# Fitting a minibinder to an AraC/XylS-type domain

A tyrosine stands at the end of a target helix, its ring available for packing and its hydroxyl for hydrogen bonding. It belongs to an HTH araC/xylS-type domain-containing protein from Paenibacillus flagellatus, and our starting design is a 90-residue minibinder.

Target sequence: MHLLVQELRPSAHRPSVADVFEAVKTHLEQEFAQDVKVRDLADKFAISATYLRRLFLQRLGMTPKHYLQQVRNEHACRYLTYTGMSMKDVARACGYADEFHFSKAFRRMNGRSPSDYRLHASAARSERMITAPTSGGPA

Starting binder: GKERRERRERRRERILRKLINKFLALLFEIDNEGGEEAFEEKFIKEFGLLFDEKNFEKLLKILKKFNFTEEVIEKVKSIYEKYMAKKKKQ

Modelled complex:
């Protein structure tokens, strides 16, 4: 509890317009598992939804919604790699409505099912441990 | 009442998920950028405040609840034991 509060304590200064993009991007990276609506996001940072969309297109080449989905996908990959959580629980942890929506979105973004991804991630980790070169010198 | 208890549990779950997401991001970063020494250093930096007997036991319970792989659990235990051994020498 205390550690999480310290990690979430932002700077006291209110960001400028350029800093607003970075603040919104950071917010999406921290709150991706919640029901994030672009309008509420724009309101939180005192800008219009249209301006927010334009900032993201200019800086990242994608919309805020698309970036949110990318963040969710990255986290899903990590859950699949490092945990044995059920697909239902992974979907919930990453902010998807249910396992069906998760699986569909995951296939679209990764070209394979979540289950297949997990199987290949496990195999890749075992191979890396066996064949990975050791660094020189004592470890 | 019931609504207050449910709101408190949702808040606690949200906080736990944020902790887990930060831990997963650290694991992923290390697997892509560094080795075991980089993981140890960053892990202590991010989670070193949990390195006492009571808080570390809670961390392990959380990792097991989220069904983290045995490899990850053992790596985290190894880091903790190494840290505590160094602290004891001082």
């Amino acid at each position: 509890m205390h550690l999480l509060v310290q990690e979430l304590r932002p700077s006291a200064h209110r960001p400028s317009v350029a800093d607003v993009f970075e603040a919104v991007k950071t917010h999406l990276e921290q709150e991706f598992a919640q029901d994030v609506k672009v309008r509420d996001l724009a309101d939180k940072f005192a800008i219009s939804a249209t301006y927010l969309r334009r900032l993201f297109l200019q800086r990242l080449g994608m919309t805020p919604k698309h970036y949110l989905q990318q963040v969710r996908n990255e986290h899903a990959c990590r859950y699949l790699t490092y945990t044995g959580m059920s697909m239902k629980d992974v979907a919930r942890a990453c902010g998807y409505a249910d396992e069906f929506h998760f699986s569909k979105a995951f296939r679209r973004m990764n070209g394979r099912s979540p289950s297949d991804y997990r199987l290949h991630a496990s195999a890749a980790r075992s191979e890396r441990m066996i064949t990975a070169p050791t660094s020189g010198g004592p470890a | 009442g019931k609504e207050r208890r449910e709101r408190r549990e949702r808040r606690r779950e949200r906080i736990l998920r944020k902790l887990i997401n930060k831990f997963l991001a650290l694991l992923f970063e290390i697997d892509n950028e560094g080795g075991e020494e980089a993981f140890e250093e960053k892990f202590i930096k991010e989670f070193g405040l949990l390195f006492d007997e009571k808080n570390f036991e809670k961390l392990l319970k959380i990792l097991k609840k989220f069904n983290f792989t045995e490899e990850v659990i053992e790596k985290v235990k190894s880091i903790y034991e190494k840290y505590m051994a160094k602290k004891k020498k001082q």

That tyrosine is Tyr82. Every replacement is made in the binder, and each candidate is built on and compared with the baseline, the best design so far. All structures and outcomes here are computed, and none has been confirmed by experiment.

## 1. Arg14→Trp/Leu27→Asp/Glu37→Arg

On the binder's first helix, Arg14 forms a salt bridge with target Glu31, and Leu27 meets target Tyr82 through packing and a backbone hydrogen bond. Glu37 has no steady partner. In which direction does this candidate push predicted binding?

Sharply downward, leaving no reliable pose. Removing a charge pair while putting a carboxylate against an aromatic ring may be too costly.

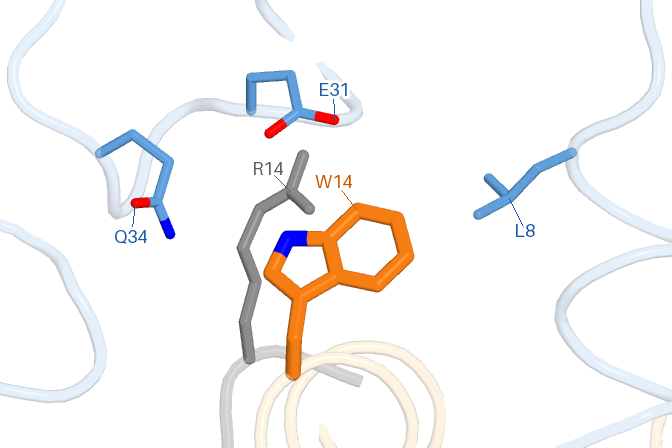
Arg14→Trp overlaid on the earlier pose near target Leu8, Glu31 and Gln34, with the old side chain gray, the new one orange and target residues blue. Here and below, any dashes link polar atoms that lie close in one sampled model; the description keeps to bonds found in a majority of the models.

## 2. Lys18→Arg/Ile20→Ala/Leu49→Met/Phe66→Tyr

Binder Lys18 pairs with target Glu31, Ile20 rests on target Tyr79, and Phe66, in the third helix, rests on target Met85. Leu49 makes no steady contact. True or false: candidate and baseline are predicted to bind about equally?

False; the candidate fares far worse and cannot be placed with confidence. Alanine may be too small to cover Tyr79, though no replacement is tested alone.

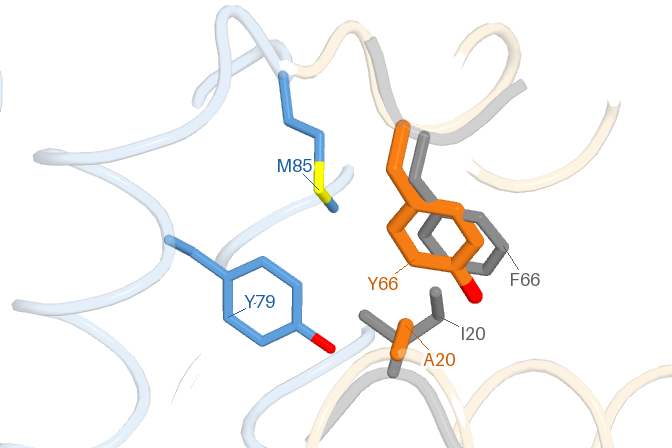
Phe66→Tyr/Ile20→Ala with target Tyr79 and Met85.

## 3. Arg17→Met/Asn21→Pro/Phe28→His

Along the binder's first helix, Arg17 touches target Ala93 and Phe28 touches target Arg78. Asn21 lies against target Phe32 and His75 and hydrogen-bonds to Tyr79. Does predicted binding go down?

Yes, it drops. Met17 has no steady partner, His28 leans on Tyr82 instead, and Pro21 keeps the packing but loses the hydrogen bond. Proline probably also strains the helix.

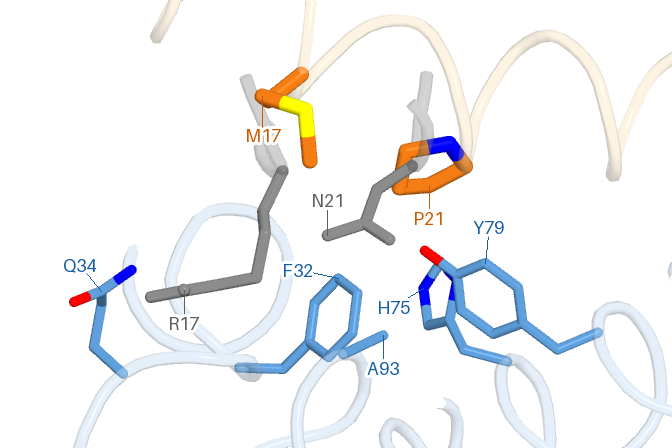
Asn21→Pro/Arg17→Met with target Phe32, His75, Tyr79 and Ala93.

## 4. Ala25→Leu/Asp31→Val/Asn67→Lys/Phe68→Val

Binder Ala25 grazes target Arg78, while Asp31 packs and hydrogen-bonds with target Tyr82. In a binder loop, Asn67 hydrogen-bonds to the backbone of target Gly84, and Phe68 covers Tyr82 and Thr83. Is this candidate a stronger predicted binder?

No, it binds about as well in a shifted pose. Leu25 reaches target Phe32, His75 and Tyr79, and Lys67 keeps the backbone-to-backbone bond. Val31 only packs, Val68 hardly makes contact, and Arg14 loses its salt bridge. Gains and losses may cancel.

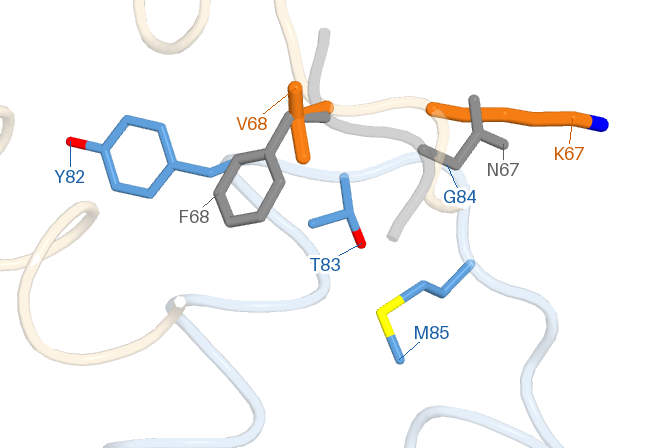
Asn67→Lys/Phe68→Val with target Tyr82, Thr83, Gly84 and Met85.

## 5. Ile15→Ala/Phe66→Tyr/Glu71→Arg

Binder Ile15 has no steady partner, Phe66 contacts target Met85, and Glu71, in the fourth helix, pairs with target Arg125. Does the modelled association become less stable?

No, stability is about the same. Tyr66 still meets Met85, while Arg71 puts positive charge beside Arg125. The original salt bridge seems dispensable, perhaps because water screens these charges.

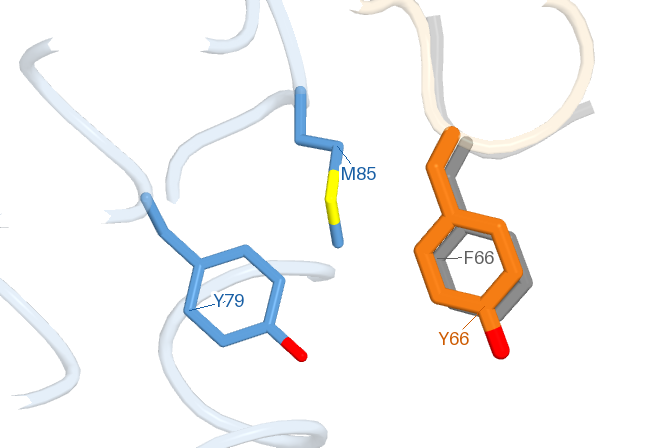
Phe66→Tyr with target Tyr79 and Met85.

## 6. Lys22→Arg/Asp31→Phe/Leu50→Tyr/Glu71→Arg

Binder Asp31 hydrogen-bonds to target Tyr82, and Glu71 pairs with target Arg125. Lys22 and Leu50 lack steady target contacts. Which way does predicted binding move?

Far downward, with no dependable pose. Candidate 5 tolerates Arg71 and candidate 4 tolerates Val31, so the bulk of Phe31 is a suspect, as is a disturbance of the binder's fold by Tyr50.

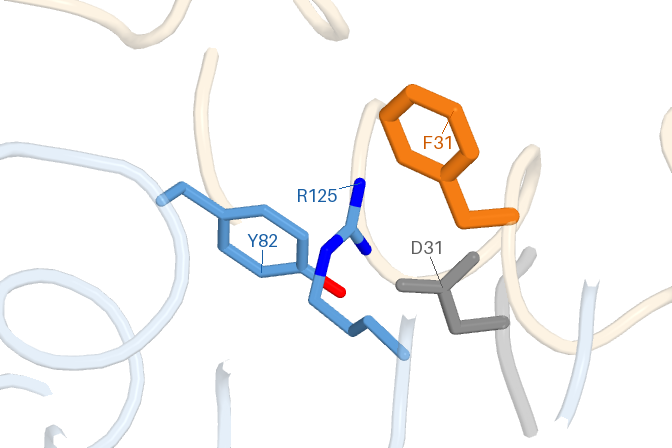
Asp31→Phe overlaid on the earlier pose near target Tyr82 and Arg125.

## 7. Ile20→Arg/Leu49→Tyr/Asn67→Tyr/Thr69→Ser

Binder Ile20 contacts target Tyr79, and Leu49 has no steady partner. Asn67 and Thr69 bond backbone to backbone with target Gly84 and Tyr82, respectively. True or false: predicted binding matches the baseline?

False; it is much worse, and the pose is uncertain. Arginine may suit the hydrophobic contact at position 20 poorly, or the altered loop may no longer fit.

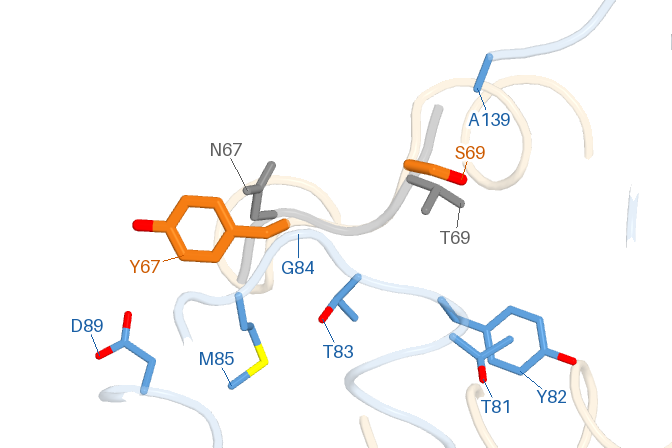
Asn67→Tyr/Thr69→Ser with target Tyr82, Thr83, Gly84 and Met85.

## 8. Leu24→Ile/Leu27→Tyr/Asp31→Val

Binder Leu24 nestles among target Arg78, Tyr79 and Tyr82, while Leu27 and Asp31 both meet Tyr82. If we introduce these replacements, does predicted binding fall?

Yes, steeply, and no convincing pose emerges. Isoleucine branches closer to the backbone than leucine and may fit position 24 badly, although the combination could equally be responsible.

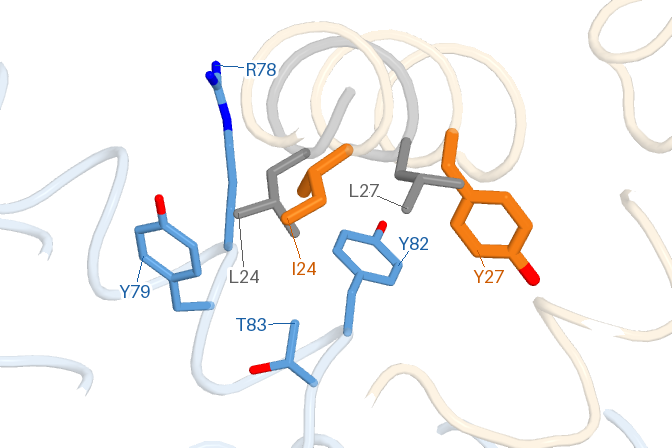
Leu24→Ile/Leu27→Tyr with target Arg78, Tyr79, Tyr82 and Thr83.

## 9. Ile20→Met/Leu49→Tyr/Phe66→Leu

Binder Ile20 and Phe66 lie against target Tyr79 and Met85, respectively, and Leu49 has no steady contact. Is stronger binding predicted?

No, it is about equal. Met20 preserves the Tyr79 contact, plausibly because it is also sizeable and hydrophobic, while Leu66 only brushes target Thr83 and Met85. Tyr49 stays uninvolved, making it a less likely cause of candidate 7's result.

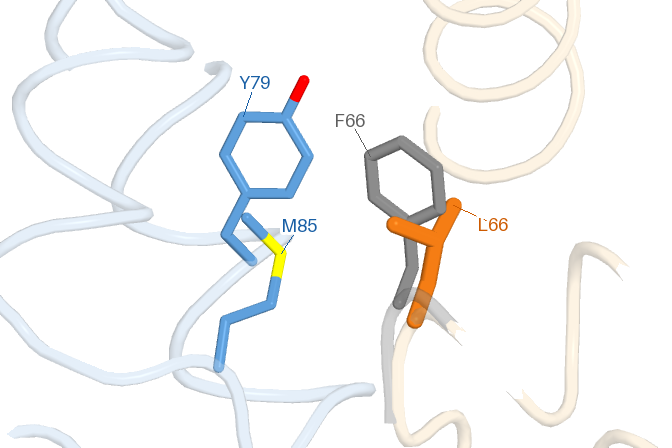
Phe66→Leu with target Tyr79 and Met85.

## 10. Arg14→Tyr/Ile15→Val/Leu27→Gly

Binder Arg14 pairs with target Glu31, Ile15 has no steady partner, and Leu27 sits on target Tyr82. Is the complex predicted to lose stability?

Yes, a great deal, and its pose is unresolved. Glycine removes the packing side chain and tends to loosen helices. Arg14 changes too, as in candidate 1, so the two positions cannot be separated.

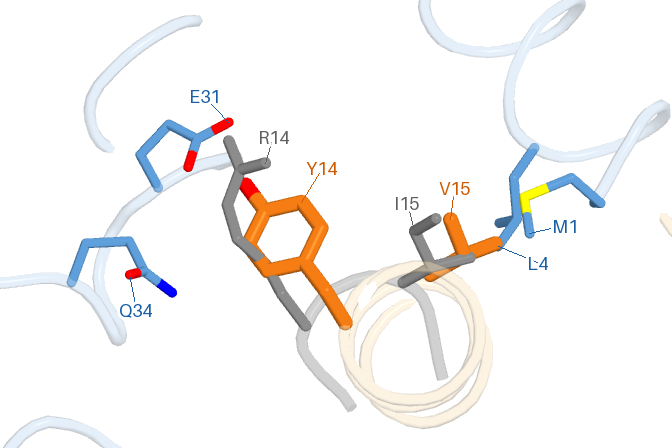
Arg14→Tyr/Ile15→Val overlaid on the earlier pose near target Met1, Leu4, Glu31 and Gln34.

## 11. Lys18→Trp/Asn21→Asp/Leu27→Met/Glu46→Asn

Binder Lys18 pairs with target Glu31, Asn21 meets target Phe32, His75 and Tyr79, and Leu27 meets Tyr82. Glu46 lacks a steady contact. Where do these replacements push predicted binding?

Downward, and the pose shifts. Met27 keeps its contacts, but Trp18 finds no partner and Asp21 retains only His75. Phe28 gains a backbone bond to Tyr82, while Arg14, Ile20 and Phe66 lose their contacts. Losing both the Glu31 pairing and the Tyr79 hydrogen bond probably unsettles the helix's placement.

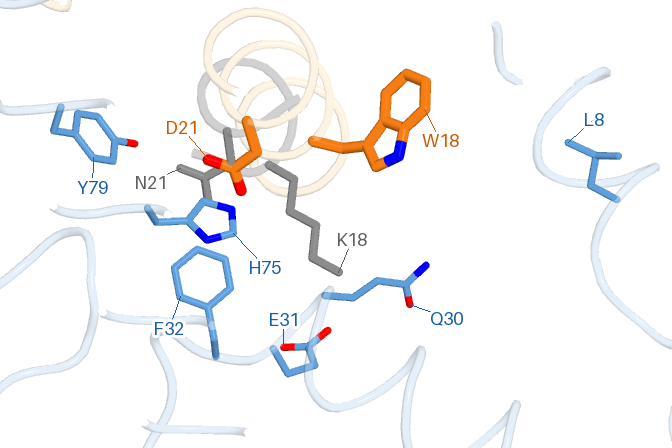
Asn21→Asp/Lys18→Trp with target Glu31, Phe32, His75 and Tyr79.

## 12. Ile15→Phe/Lys18→Thr/Glu37→Trp/Phe68→Trp

Binder Lys18 pairs with target Glu31, and Phe68 covers target Tyr82 and Thr83. Ile15 and Glu37 have no steady partners. True or false: modelled binding stays about the same?

False; it is far worse, with no trustworthy pose. Threonine cannot form the salt bridge, and tryptophan may crowd the loop at position 68.

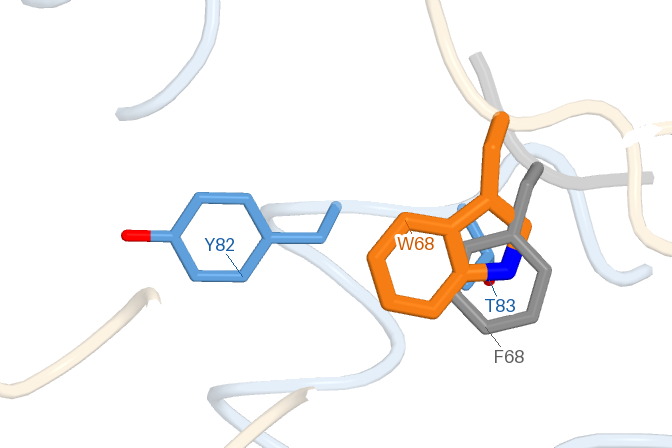
Phe68→Trp with target Tyr82 and Thr83.

## 13. Leu19→Ile/Glu37→Asp/Phe66→Ser/Thr69→Asp

Binder Phe66 touches target Met85, and Thr69 packs and shares a backbone bond with target Tyr82. Leu19 and Glu37 make no steady contacts. Does predicted binding decline?

No, it holds steady. Even the small Ser66 touches Met85, suggesting that no ring is needed there. Asp69 trades the Tyr82 contacts for a salt bridge with target Arg125, which may compensate.

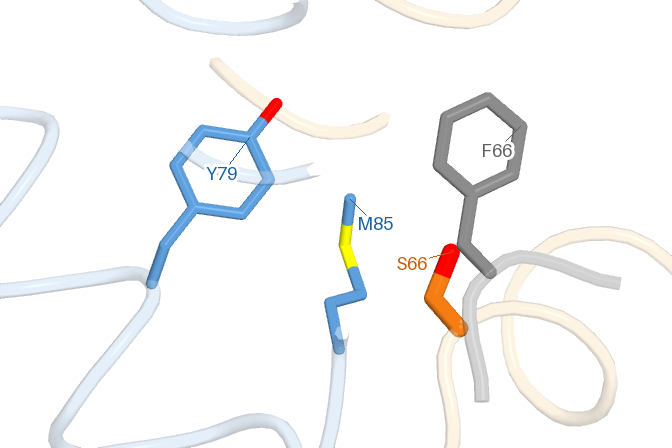
Phe66→Ser with target Tyr79 and Met85.

## 14. Glu3→Gly/Glu74→Ala/Lys75→His

Binder Glu3 lies early in the first helix, with Glu74 and Lys75 in the fourth. None touches the target steadily. Is this candidate predicted to bind more strongly?

Yes, and it becomes the baseline, carrying all three replacements forward. The new residues make no steady target contacts either, so contacts do not explain the gain.

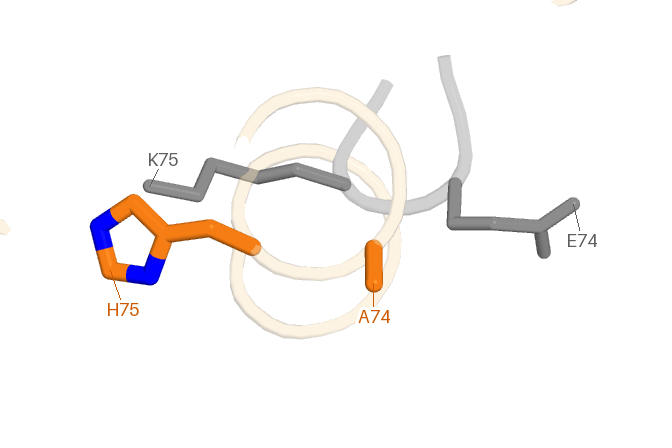
Lys75→His/Glu74→Ala, with no target residue close enough to draw.

## 15. Phe28→His/Glu36→Asp/Phe68→Val

In this baseline, binder Phe28 only skims target Arg78 and Tyr82, Phe68 rests on target Thr83, and Glu36 has no steady partner. Does the modelled association weaken?

No, it is about as stable. His28 packs against Arg78 and Tyr82 and gains a backbone bond to the latter, while Ala25 reaches Arg78. Val68 makes little contact and Ile20 leaves target Tyr79, possibly offsetting those gains.

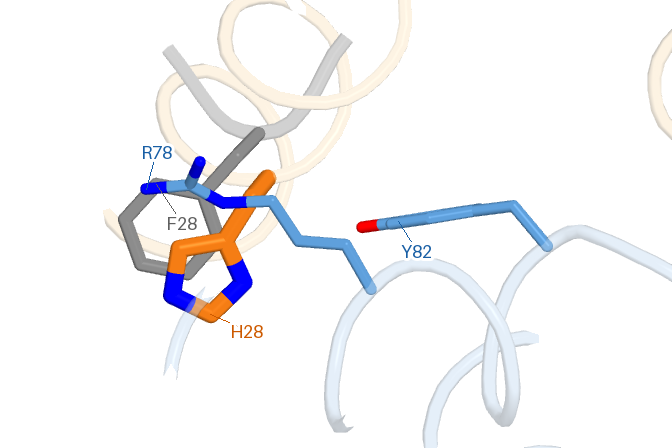
Phe28→His with target Arg78 and Tyr82.

## 16. Leu27→Ile/Phe68→Leu/Val72→Ile

Binder Leu27 lies against target Tyr82 and Phe68 against Thr83, while Val72, in the fourth helix, just reaches Tyr82. In which direction does predicted binding move?

Downward. Ile27 and Leu68 keep their partners, Ile72 packs against target Tyr82 and Arg125, and Asn67 gains a bond to target Gly84. Ile20 leaves Tyr79, but that also happens in candidate 15, so the contacts offer no clear explanation.

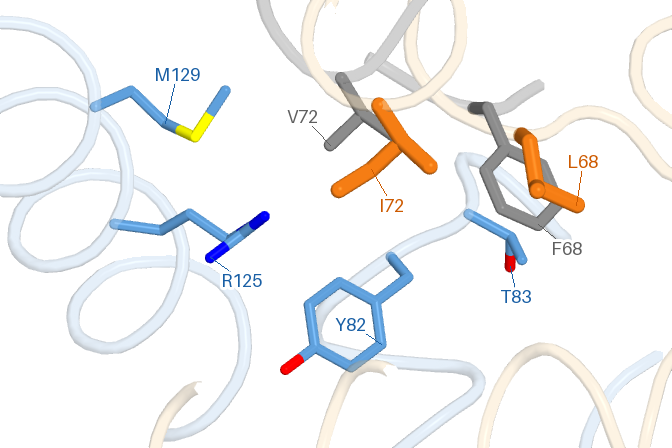
Val72→Ile/Phe68→Leu with target Tyr82, Thr83, Arg125 and Met129.

## 17. Leu27→Tyr/Phe28→His/Glu36→Asp/Asn67→Lys

Binder Leu27 packs against target Tyr82, Phe28 skims Arg78 and Tyr82, and Glu36 has no steady partner. Asn67 bonds to target Gly84 through the backbone and touches Met85. True or false: candidate and baseline are predicted to bind about equally?

False; the candidate binds better and becomes the baseline, with all four replacements kept. Tyr27 and His28 both pack against Tyr82, His28 also hydrogen-bonds to it, and Lys67 preserves the loop contacts. Closer enclosure of Tyr82 may explain the gain, though no single replacement can be credited. Candidate 8 also carries Tyr27, so its neighbors seem to matter.

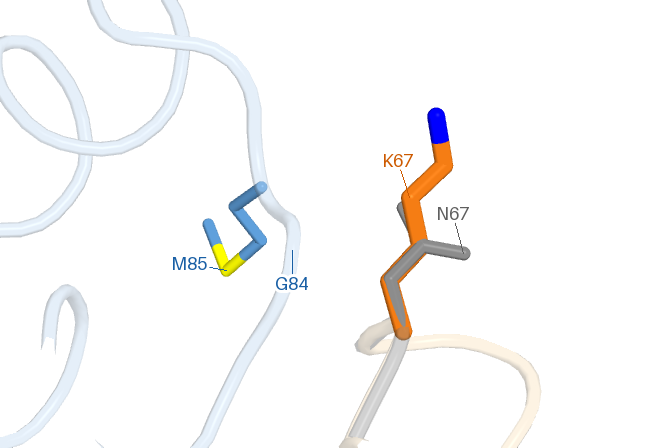
Asn67→Lys with target Gly84 and Met85.

## 18. Lys18→Arg/Lys22→Asn/Ala25→Lys

Binder Lys18 pairs with target Glu31, Lys22 has no steady partner, and Ala25 grazes target Arg78. Does predicted binding go down?

No, it holds steady, and the baseline stays. Arg18 keeps the salt bridge, suggesting that either positive side chain serves. Lys25 packs against Arg78 without evident benefit.

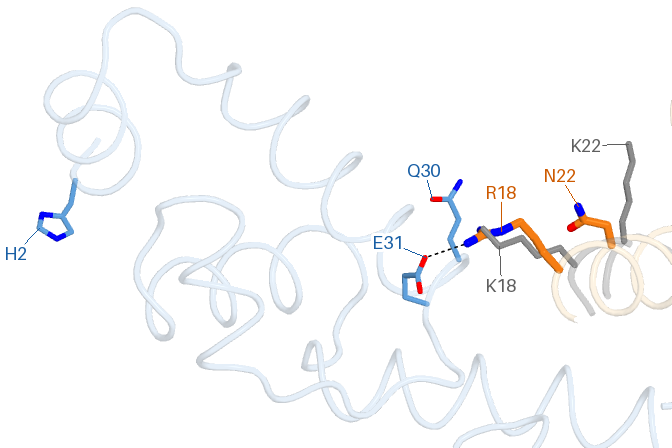
Lys18→Arg/Lys22→Asn with target His2, Gln30 and Glu31.

## The resulting design

Candidate 17 is the best overall, with a confidently modelled interface and far better predicted binding than the start. It carries Glu3→Gly/Leu27→Tyr/Phe28→His/Glu36→Asp/Asn67→Lys/Glu74→Ala/Lys75→His. In its model, binder Asp31 also pairs with target Arg128, and binder His75 touches target Met129.

Final binder: GKGRRERRERRRERILRKLINKFLALYHEIDNEGGDEAFEEKFIKEFGLLFDEKNFEKLLKILKKFKFTEEVIAHVKSIYEKYMAKKKKQ

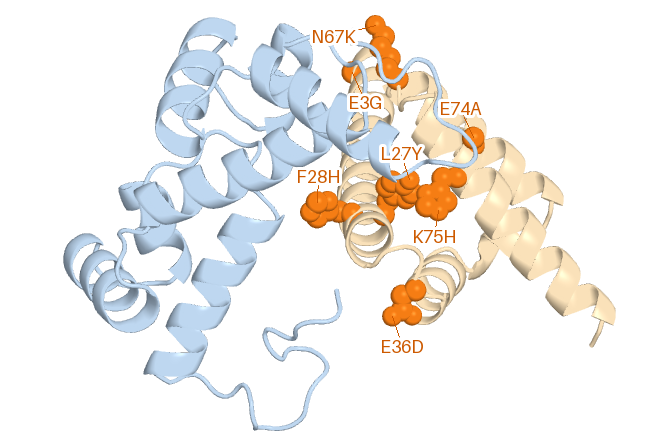
The whole final complex, with the target pale blue, the binder pale orange and side chains that differ from the start as orange spheres.

## What this target wants

The predictions favor surrounding target Tyr82 with leucine at binder position 24, a ring such as tyrosine at 27, and hydrogen-bonding side chains at 28 and 31. Target Tyr79 is best served by a sizeable hydrophobic residue at 20 and asparagine at 21, and target Glu31 by positive charges at 14 and 18. The binder loop at 67–69 supplies backbone bonds to target Gly84 and Tyr82, with Phe68 covering Thr83. Positions 66 and 71 appear more forgiving.

Since the replacements come in groups, the cautions are tentative. The predictions disfavor candidates with proline or aspartate at 21, alanine or arginine at 20, isoleucine at 24, glycine or aspartate at 27, a larger ring at 68, phenylalanine at 31, or an uncharged residue at 14 or 18.